The target was a bacterial GIY-YIG domain-containing protein.

Target sequence: MTGFNYYVYILTNKRNTVLYIGITNNLSRRIEEHLLVSTNDFVRKYNLIKLIYVETFTDPLTAITREKEIKGWTRKKKEELINKTNPEWNDLIKSI

Starting minibinder sequence: MKEIYDKLFKELDRYFKKQVEKAIKKGKHKEMMKTLNKYMSTFDRLLRESKGKGDRELARFFYKMSKKLEYYIFILRAAEEEEEQ

Predicted structure:
Amino acid sequence: MTGFNYYVYILTNKRNTVLYIGITNNLSRRIEEHLLVSTNDFVRKYNLIKLIYVETFTDPLTAITREKEIKGWTRKKKEELINKTNPEWNDLIKSI
Amino acid sequence: MKEIYDKLFKELDRYFKKQVEKAIKKGKHKEMMKTLNKYMSTFDRLLRESKGKGDRELARFFYKMSKKLEYYIFILRAAEEEEEQ
């Protein structure tokens, strides 16, 4: 059973200038709440955000610890993490 | 009790969402970011107090509120960057 997952994820804007680190146990639903749900126009209207990084965990305490660790990093260190798996900063939303 | 906090979270989220949308339309991104940071600081303090009392459901509520405001601050910054171009 691999369906008990927790996710630490990173969002950015179109110009890659601001970052948001989040955590959830349901990535698809959370992304719909942020990106794909047609319930509110301002995120969709501004085309503001893309998903650029995801880590998966089976243990919630490990995921929480990781999210806090990443949030405490410098911008440069966050970029180094992202660049290891997504150096083009492509929007990963279609991959989830 | 969890159901009450979940309902309250949804109501406050709806309120903050409307305030953020209004601020973006009026070009008041920085003012709204300051306001949300003040609310977030209050929620973070209340989270610590709730943990100290062992009230896990209330602590979870304040944590969720703080995280939601952090997201809205990110949205305000993203929207501000778009307008500056």

All structures and effects on binding described here came from computation rather than experiment.

The first round introduced E70D, Y72K and R77H, which were predicted to make the binder far worse at holding the target. In the starting design, E70 lay against the target's Y20 and formed a salt bridge with its K71, R77 rested on the target's V18, and Y72 made no lasting contact. The shorter replacements at 70 and 77 may have lacked the necessary reach, but the variant could not be placed reliably enough to tell.

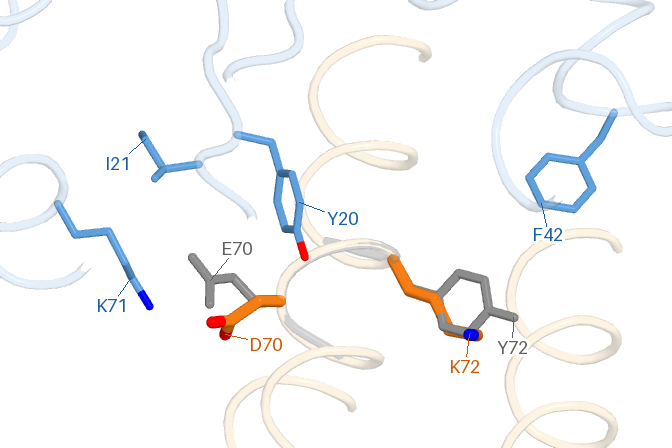
E70D and Y72K, overlaid on the earlier pose near target Y20, I21, F42 and K71, with old side chains gray, new ones orange and target residues blue. These views use one predicted model apiece and draw its polar contacts as dashes; some don't hold up in repeat predictions, and the text doesn't count them.

With K67D and E81D, the binder was predicted to perform like the parent sequence, which was kept. K67 had hydrogen-bonded to the backbone of target I21 and paired with target E67, close to the like charge of target K71. Aspartate instead found the target's Y20 and R30. D81 kept the hydrogen bonds to target R15 and T17 and added a salt bridge with R15, without net benefit to the pair.

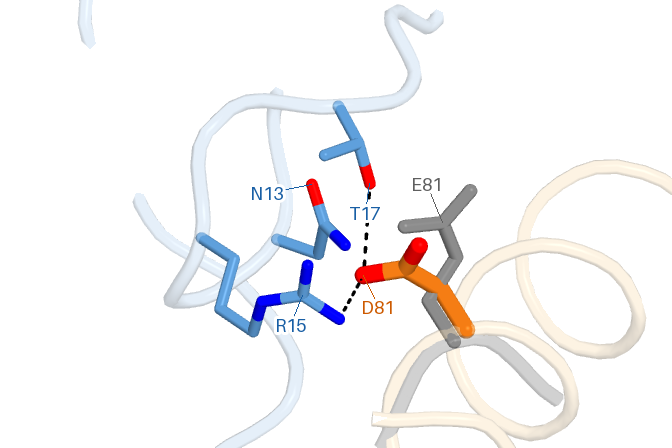
E81D beside target N13, R15 and T17.

Given K17R, Y71E and R77K, the modelled complex became far less stable. The binder's R17 reached target V37, and K77 still touched target V18. Y71 had packed against the target's Y20 and H34; glutamate stayed there, gaining a hydrogen bond to H34 and a salt bridge with target R30. These gains may not have repaid the cost of replacing a ring with a partly buried charge, and the binder's K68 now also lay near the positive R30.

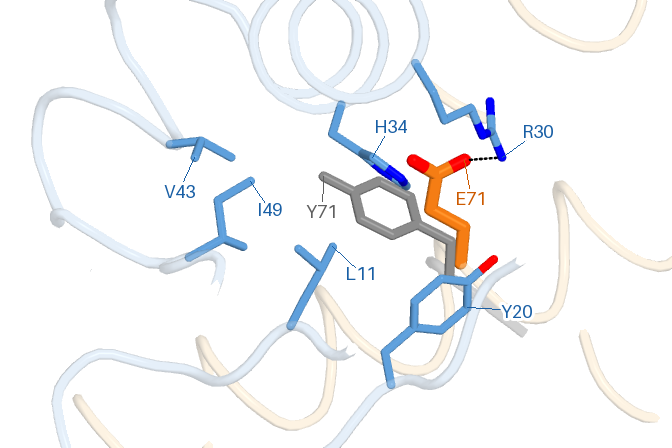
Y71E among target Y20, R30, H34 and I49.

Under K68R, E81D and E82Y, predicted affinity went up, and this variant became the parent sequence. D81 formed a salt bridge with target R15 and hydrogen bonds with target N13 and T17. Tyrosine at 82 settled against target Y46, whereas glutamate had only grazed the target's K14 and R15. Position 68 made no persistent contact either way. The gain plausibly arose at the end of the third helix, although E81D had brought none when paired with K67D.

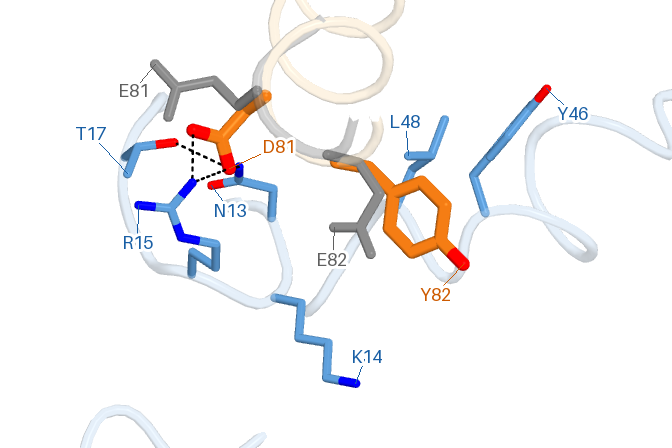
E81D and E82Y near target N13, R15, T17 and Y46.

According to the prediction, Y63D, D81E and Q85H weakened the binder's hold. E81 kept the salt bridge with target R15 but lost the hydrogen bond to target T17, while H85 lay on R15 as glutamine had. Y63 had only brushed the target's I23 and E67, and aspartate made no steady contact. The binder's K67 also lost its partners, suggesting that Y63 had helped to position that part of the helix.

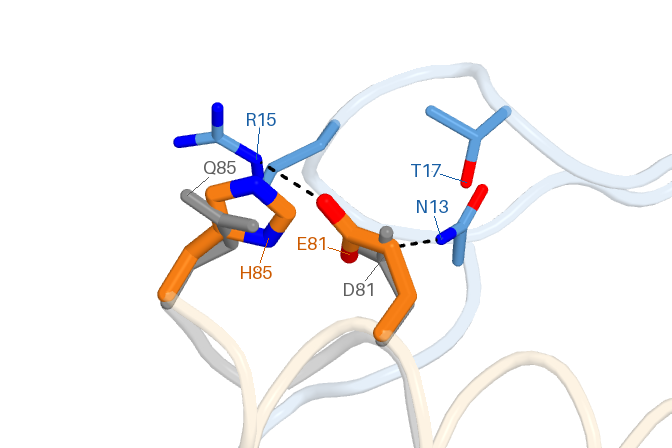
D81E and Q85H beside target N13, R15 and T17.

A binder carrying E70A and R77K fell far short of the parent sequence in the prediction. No dependable pose emerged. Alanine could not supply E70's salt bridge with target K71, and lysine lacked the flat guanidinium group of the arginine that lay on target V18. As in the first round, the two positions changed together, so their effects could not be separated.

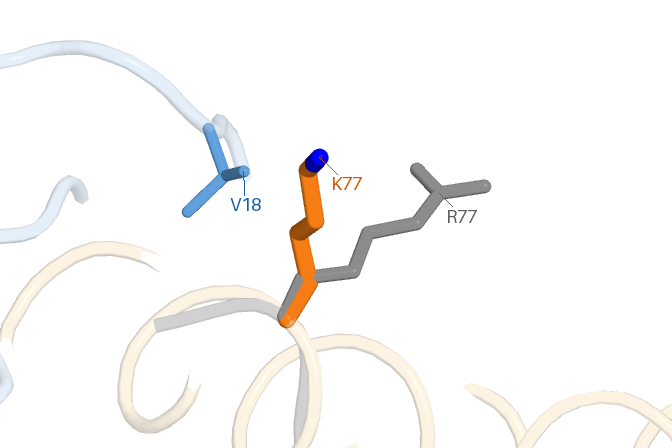
R77K, overlaid on the earlier pose, beside target V18.

With K67Y and E70L, the complex was expected to be much less stable. Y67 appeared well accommodated, lying against the target's Y20, G22 and K71 and hydrogen-bonding to its E67 and I21 backbone. However, both salt bridges in this region disappeared, and L70 scarcely reached target Y20 or K71. Added hydrophobic surface seemed a poor substitute for charge pairing here.

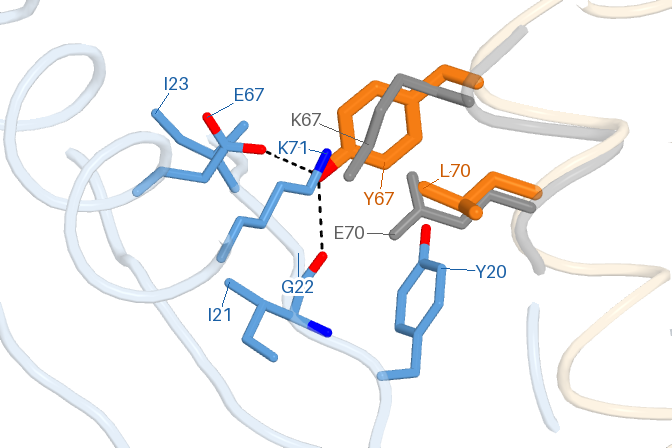
K67Y and E70L near target Y20, I21, G22, E67 and K71.

Computed affinity held steady under E21K, Y71F and Y82E, and the parent sequence stayed. In the first helix, K21 kept the contact with target F42 and also reached target D41. F71 gave up tyrosine's hydrogen bond to the backbone of target H34, but still packed against the target's Y20 and H34 and now touched its V37. E82 remained on target Y46. Either each change mattered little or their effects cancelled.

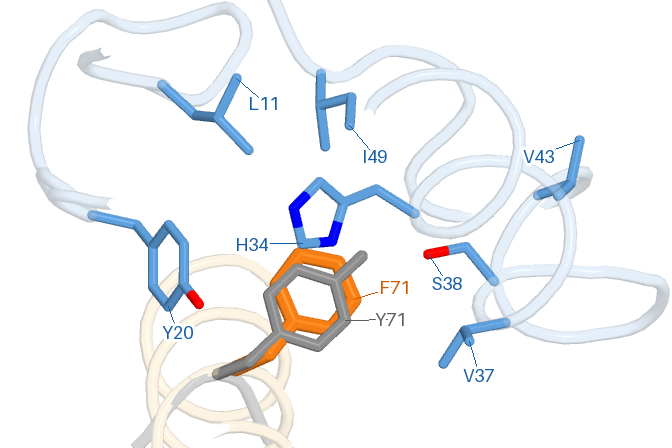
Y71F among target Y20, H34, V37 and I49.

The changes E11I and I75V left the binder's predicted hold no better or worse, and were not retained. Position 11 had no stable contact before or after. At 75, isoleucine had touched target F42 and valine touched neighbouring V43, so this hydrophobic patch apparently tolerated a smaller branched side chain.

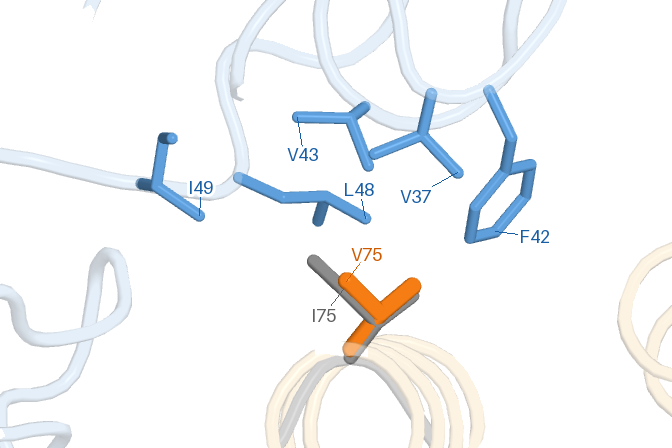
I75V near target F42 and V43.

When Y63M and E70V were assessed, the modelled binder underperformed the parent sequence. V70 still lay against target Y20 but could not form the salt bridge with target K71. M63 made no lasting contact, and the binder's K67 again lost its partners, as it had in the round containing Y63D. Either change could therefore have loosened this end of the interface.

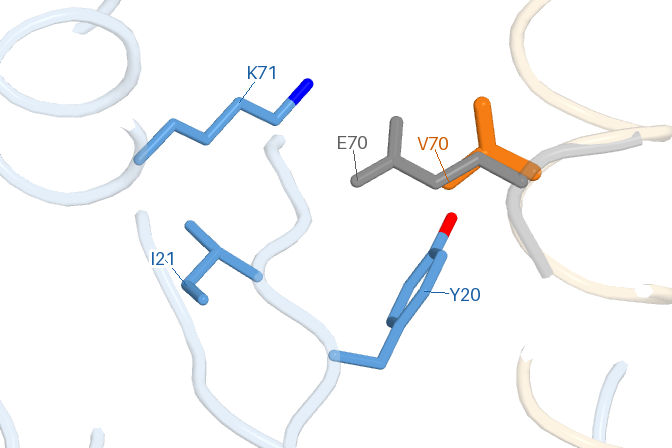
E70V beside target Y20, I21 and K71.

Once the binder acquired M1N and Y71F, the complex was predicted to be more stable, and both changes entered the parent sequence. F71 lost the hydrogen bond to the backbone of target H34, kept its packing on the target's Y20 and H34, and added target I49. Because residue 1 had no steady contact, the likelier explanation was that a ring without a hydroxyl suited this largely nonpolar pocket. Y71F had, however, brought no net gain alongside E21K and Y82E.

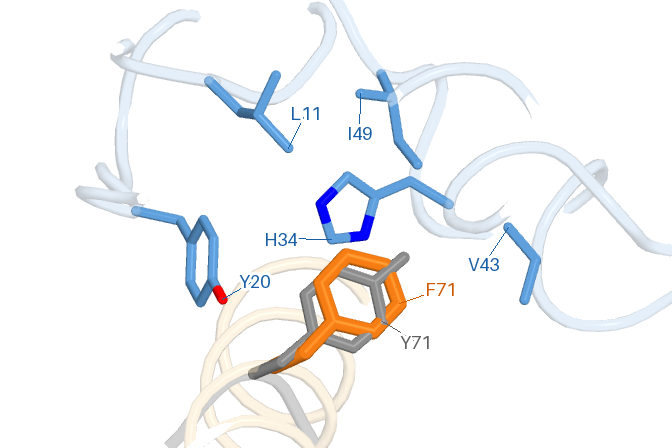
Y71F among target L11, Y20, H34 and I49.

Under R77L and A78Y, expected affinity dropped sharply, and the binder could not be positioned with confidence. R77 had lain on target V18, and the small A78 had sat against target N13. Tyrosine may have been too bulky for that close approach, or leucine may have been an inadequate replacement for the long, charged arginine.

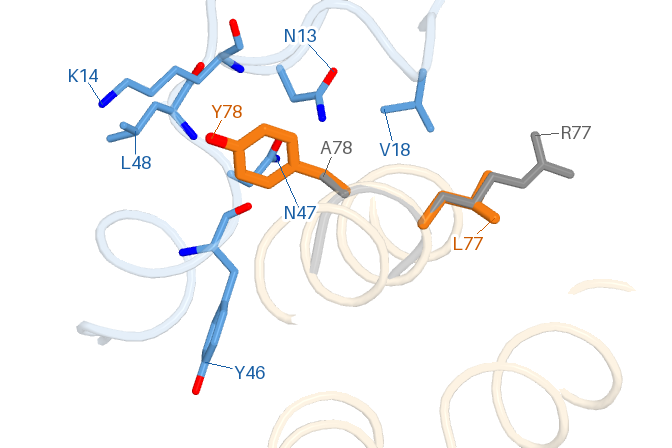
A78Y and R77L, overlaid on the earlier pose, near target N13, V18 and Y46.

The prediction for F71Y and Y82L was a poorer hold on the target. Y71 recovered its hydrogen bond to the backbone of target H34 but no longer touched target I49, and the binder's I75 lost target V43. L82 still rested on target Y46. The result supported the idea that packing at 71 mattered more than the hydrogen bond, although Y82L may have contributed.

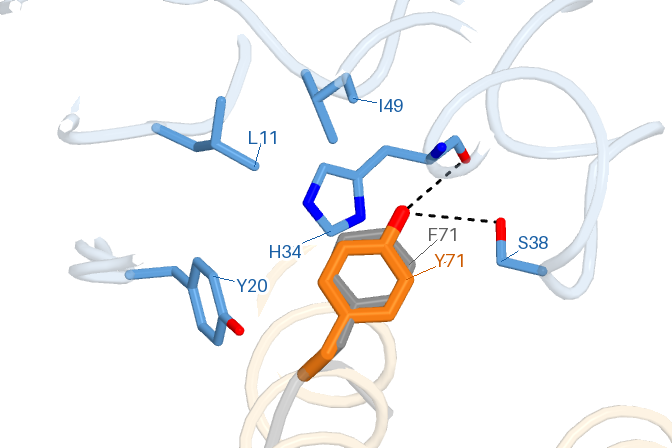
F71Y among target Y20, H34 and I49.

With E21Q, I24Y and F71L, the binder did far worse than the parent sequence in the model, and its pose shifted. Q21 moved from the target's F42 to its T39, Y24 kept target F42 but lost Y46, and L71 no longer reached target I49. The binder's D81 also lost its backbone hydrogen bond to target R15. A larger side chain at 24 and a smaller one at 71 may together have unseated the helices.

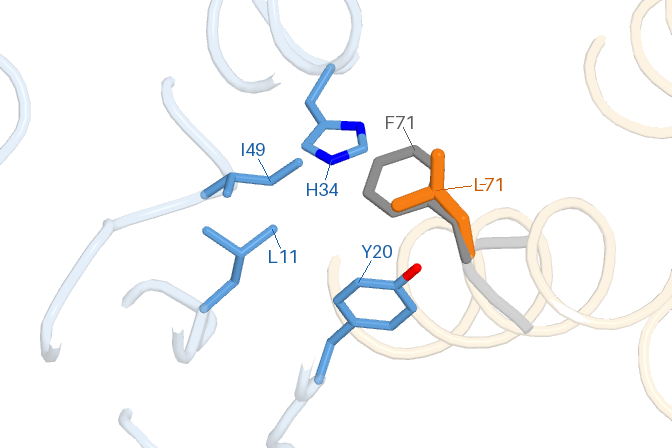
F71L among target Y20, H34 and I49.

Introducing E21R and Q85M made the computed complex less stable. R21 touched the target's T39 instead of its F42, while M85 stayed on target R15. The binder's F71 gained target V37, but I75 lost target V43. Weaker coverage of the F42 and V43 patch was a possible cause; positive charge alone seemed less likely, since the earlier variant with K21 had kept F42 and held level.

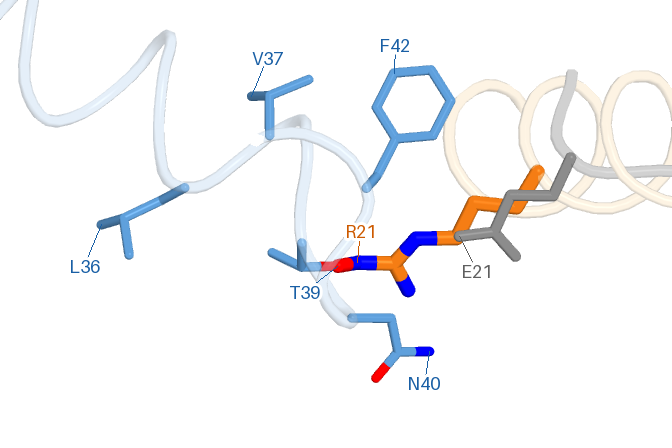
E21R near target T39, N40 and F42.

Under G27K, I75V and Y82E, predicted affinity was essentially unchanged, and the parent sequence was kept. Loop position 27 made no steady contact. V75 lost the target's F42 and V43 and only grazed its L48, while E82 lay against the target's Y46 and R15. The contacts did not explain why the lost packing cost so little, but Y82E had again appeared in a neutral variant, suggesting that a ring at 82 was dispensable.

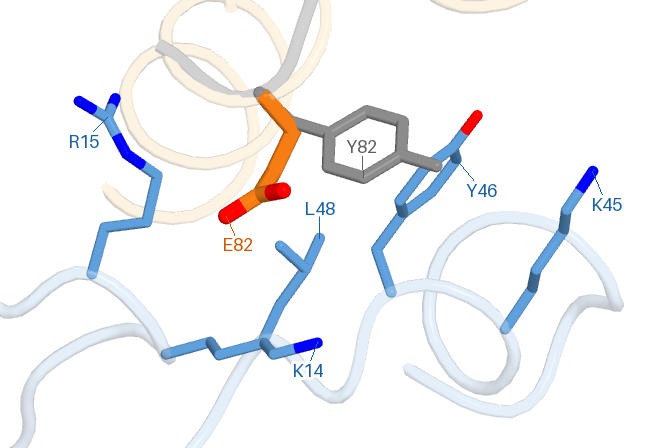
Y82E near target R15 and Y46.

The best design overall came from the eleventh round and carried M1N, K68R, Y71F, E81D and E82Y. Its interface was modelled with confidence, and it was predicted to bind better than the starting design.

Final sequence: NKEIYDKLFKELDRYFKKQVEKAIKKGKHKEMMKTLNKYMSTFDRLLRESKGKGDRELARFFYKMSKRLEFYIFILRAAEDYEEQ

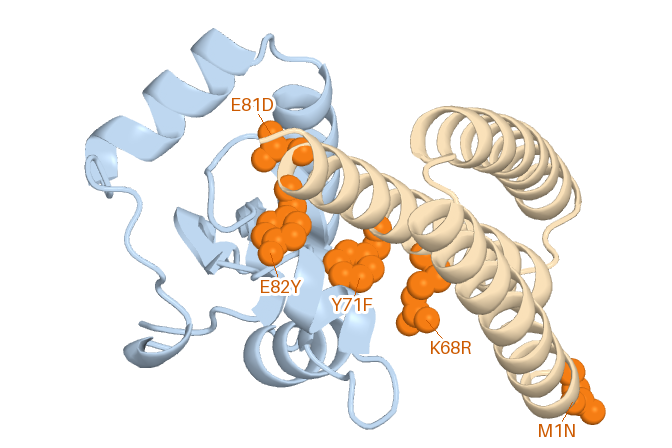
The final complex, with the target pale blue, the binder pale orange and side chains that differ from the start as orange spheres.

Because the changes came in groups, preferences at single positions remained inferences. The predictions favored a binder whose third helix presented a nonpolar centre: phenylalanine at 71 against the target's Y20, H34 and I49, and F74, never varied, against its L11, T12 and V18 to Y20. The binder's V20, E21, I24 and I75 covered the target's F42 region, with valine tolerated at 75. Charged residues flanked this centre, with E70 paired to target K71, R77 lying on target V18, and D81 engaging target R15 and T17. Position 67 accepted lysine or aspartate, and 82 accepted tyrosine or glutamate against target Y46.

The predictions argued most consistently against replacing E70 or R77, since every variant that did so fared worse, even with the charge preserved. They also disfavored losing Y63, putting glutamate or leucine at 71 and, more tentatively, adding bulk at 24 or 78 or arginine at 21. Extra hydrogen bonds or salt bridges did not by themselves improve predicted binding; this target appeared to prefer close aromatic packing with its existing charged partners kept in place.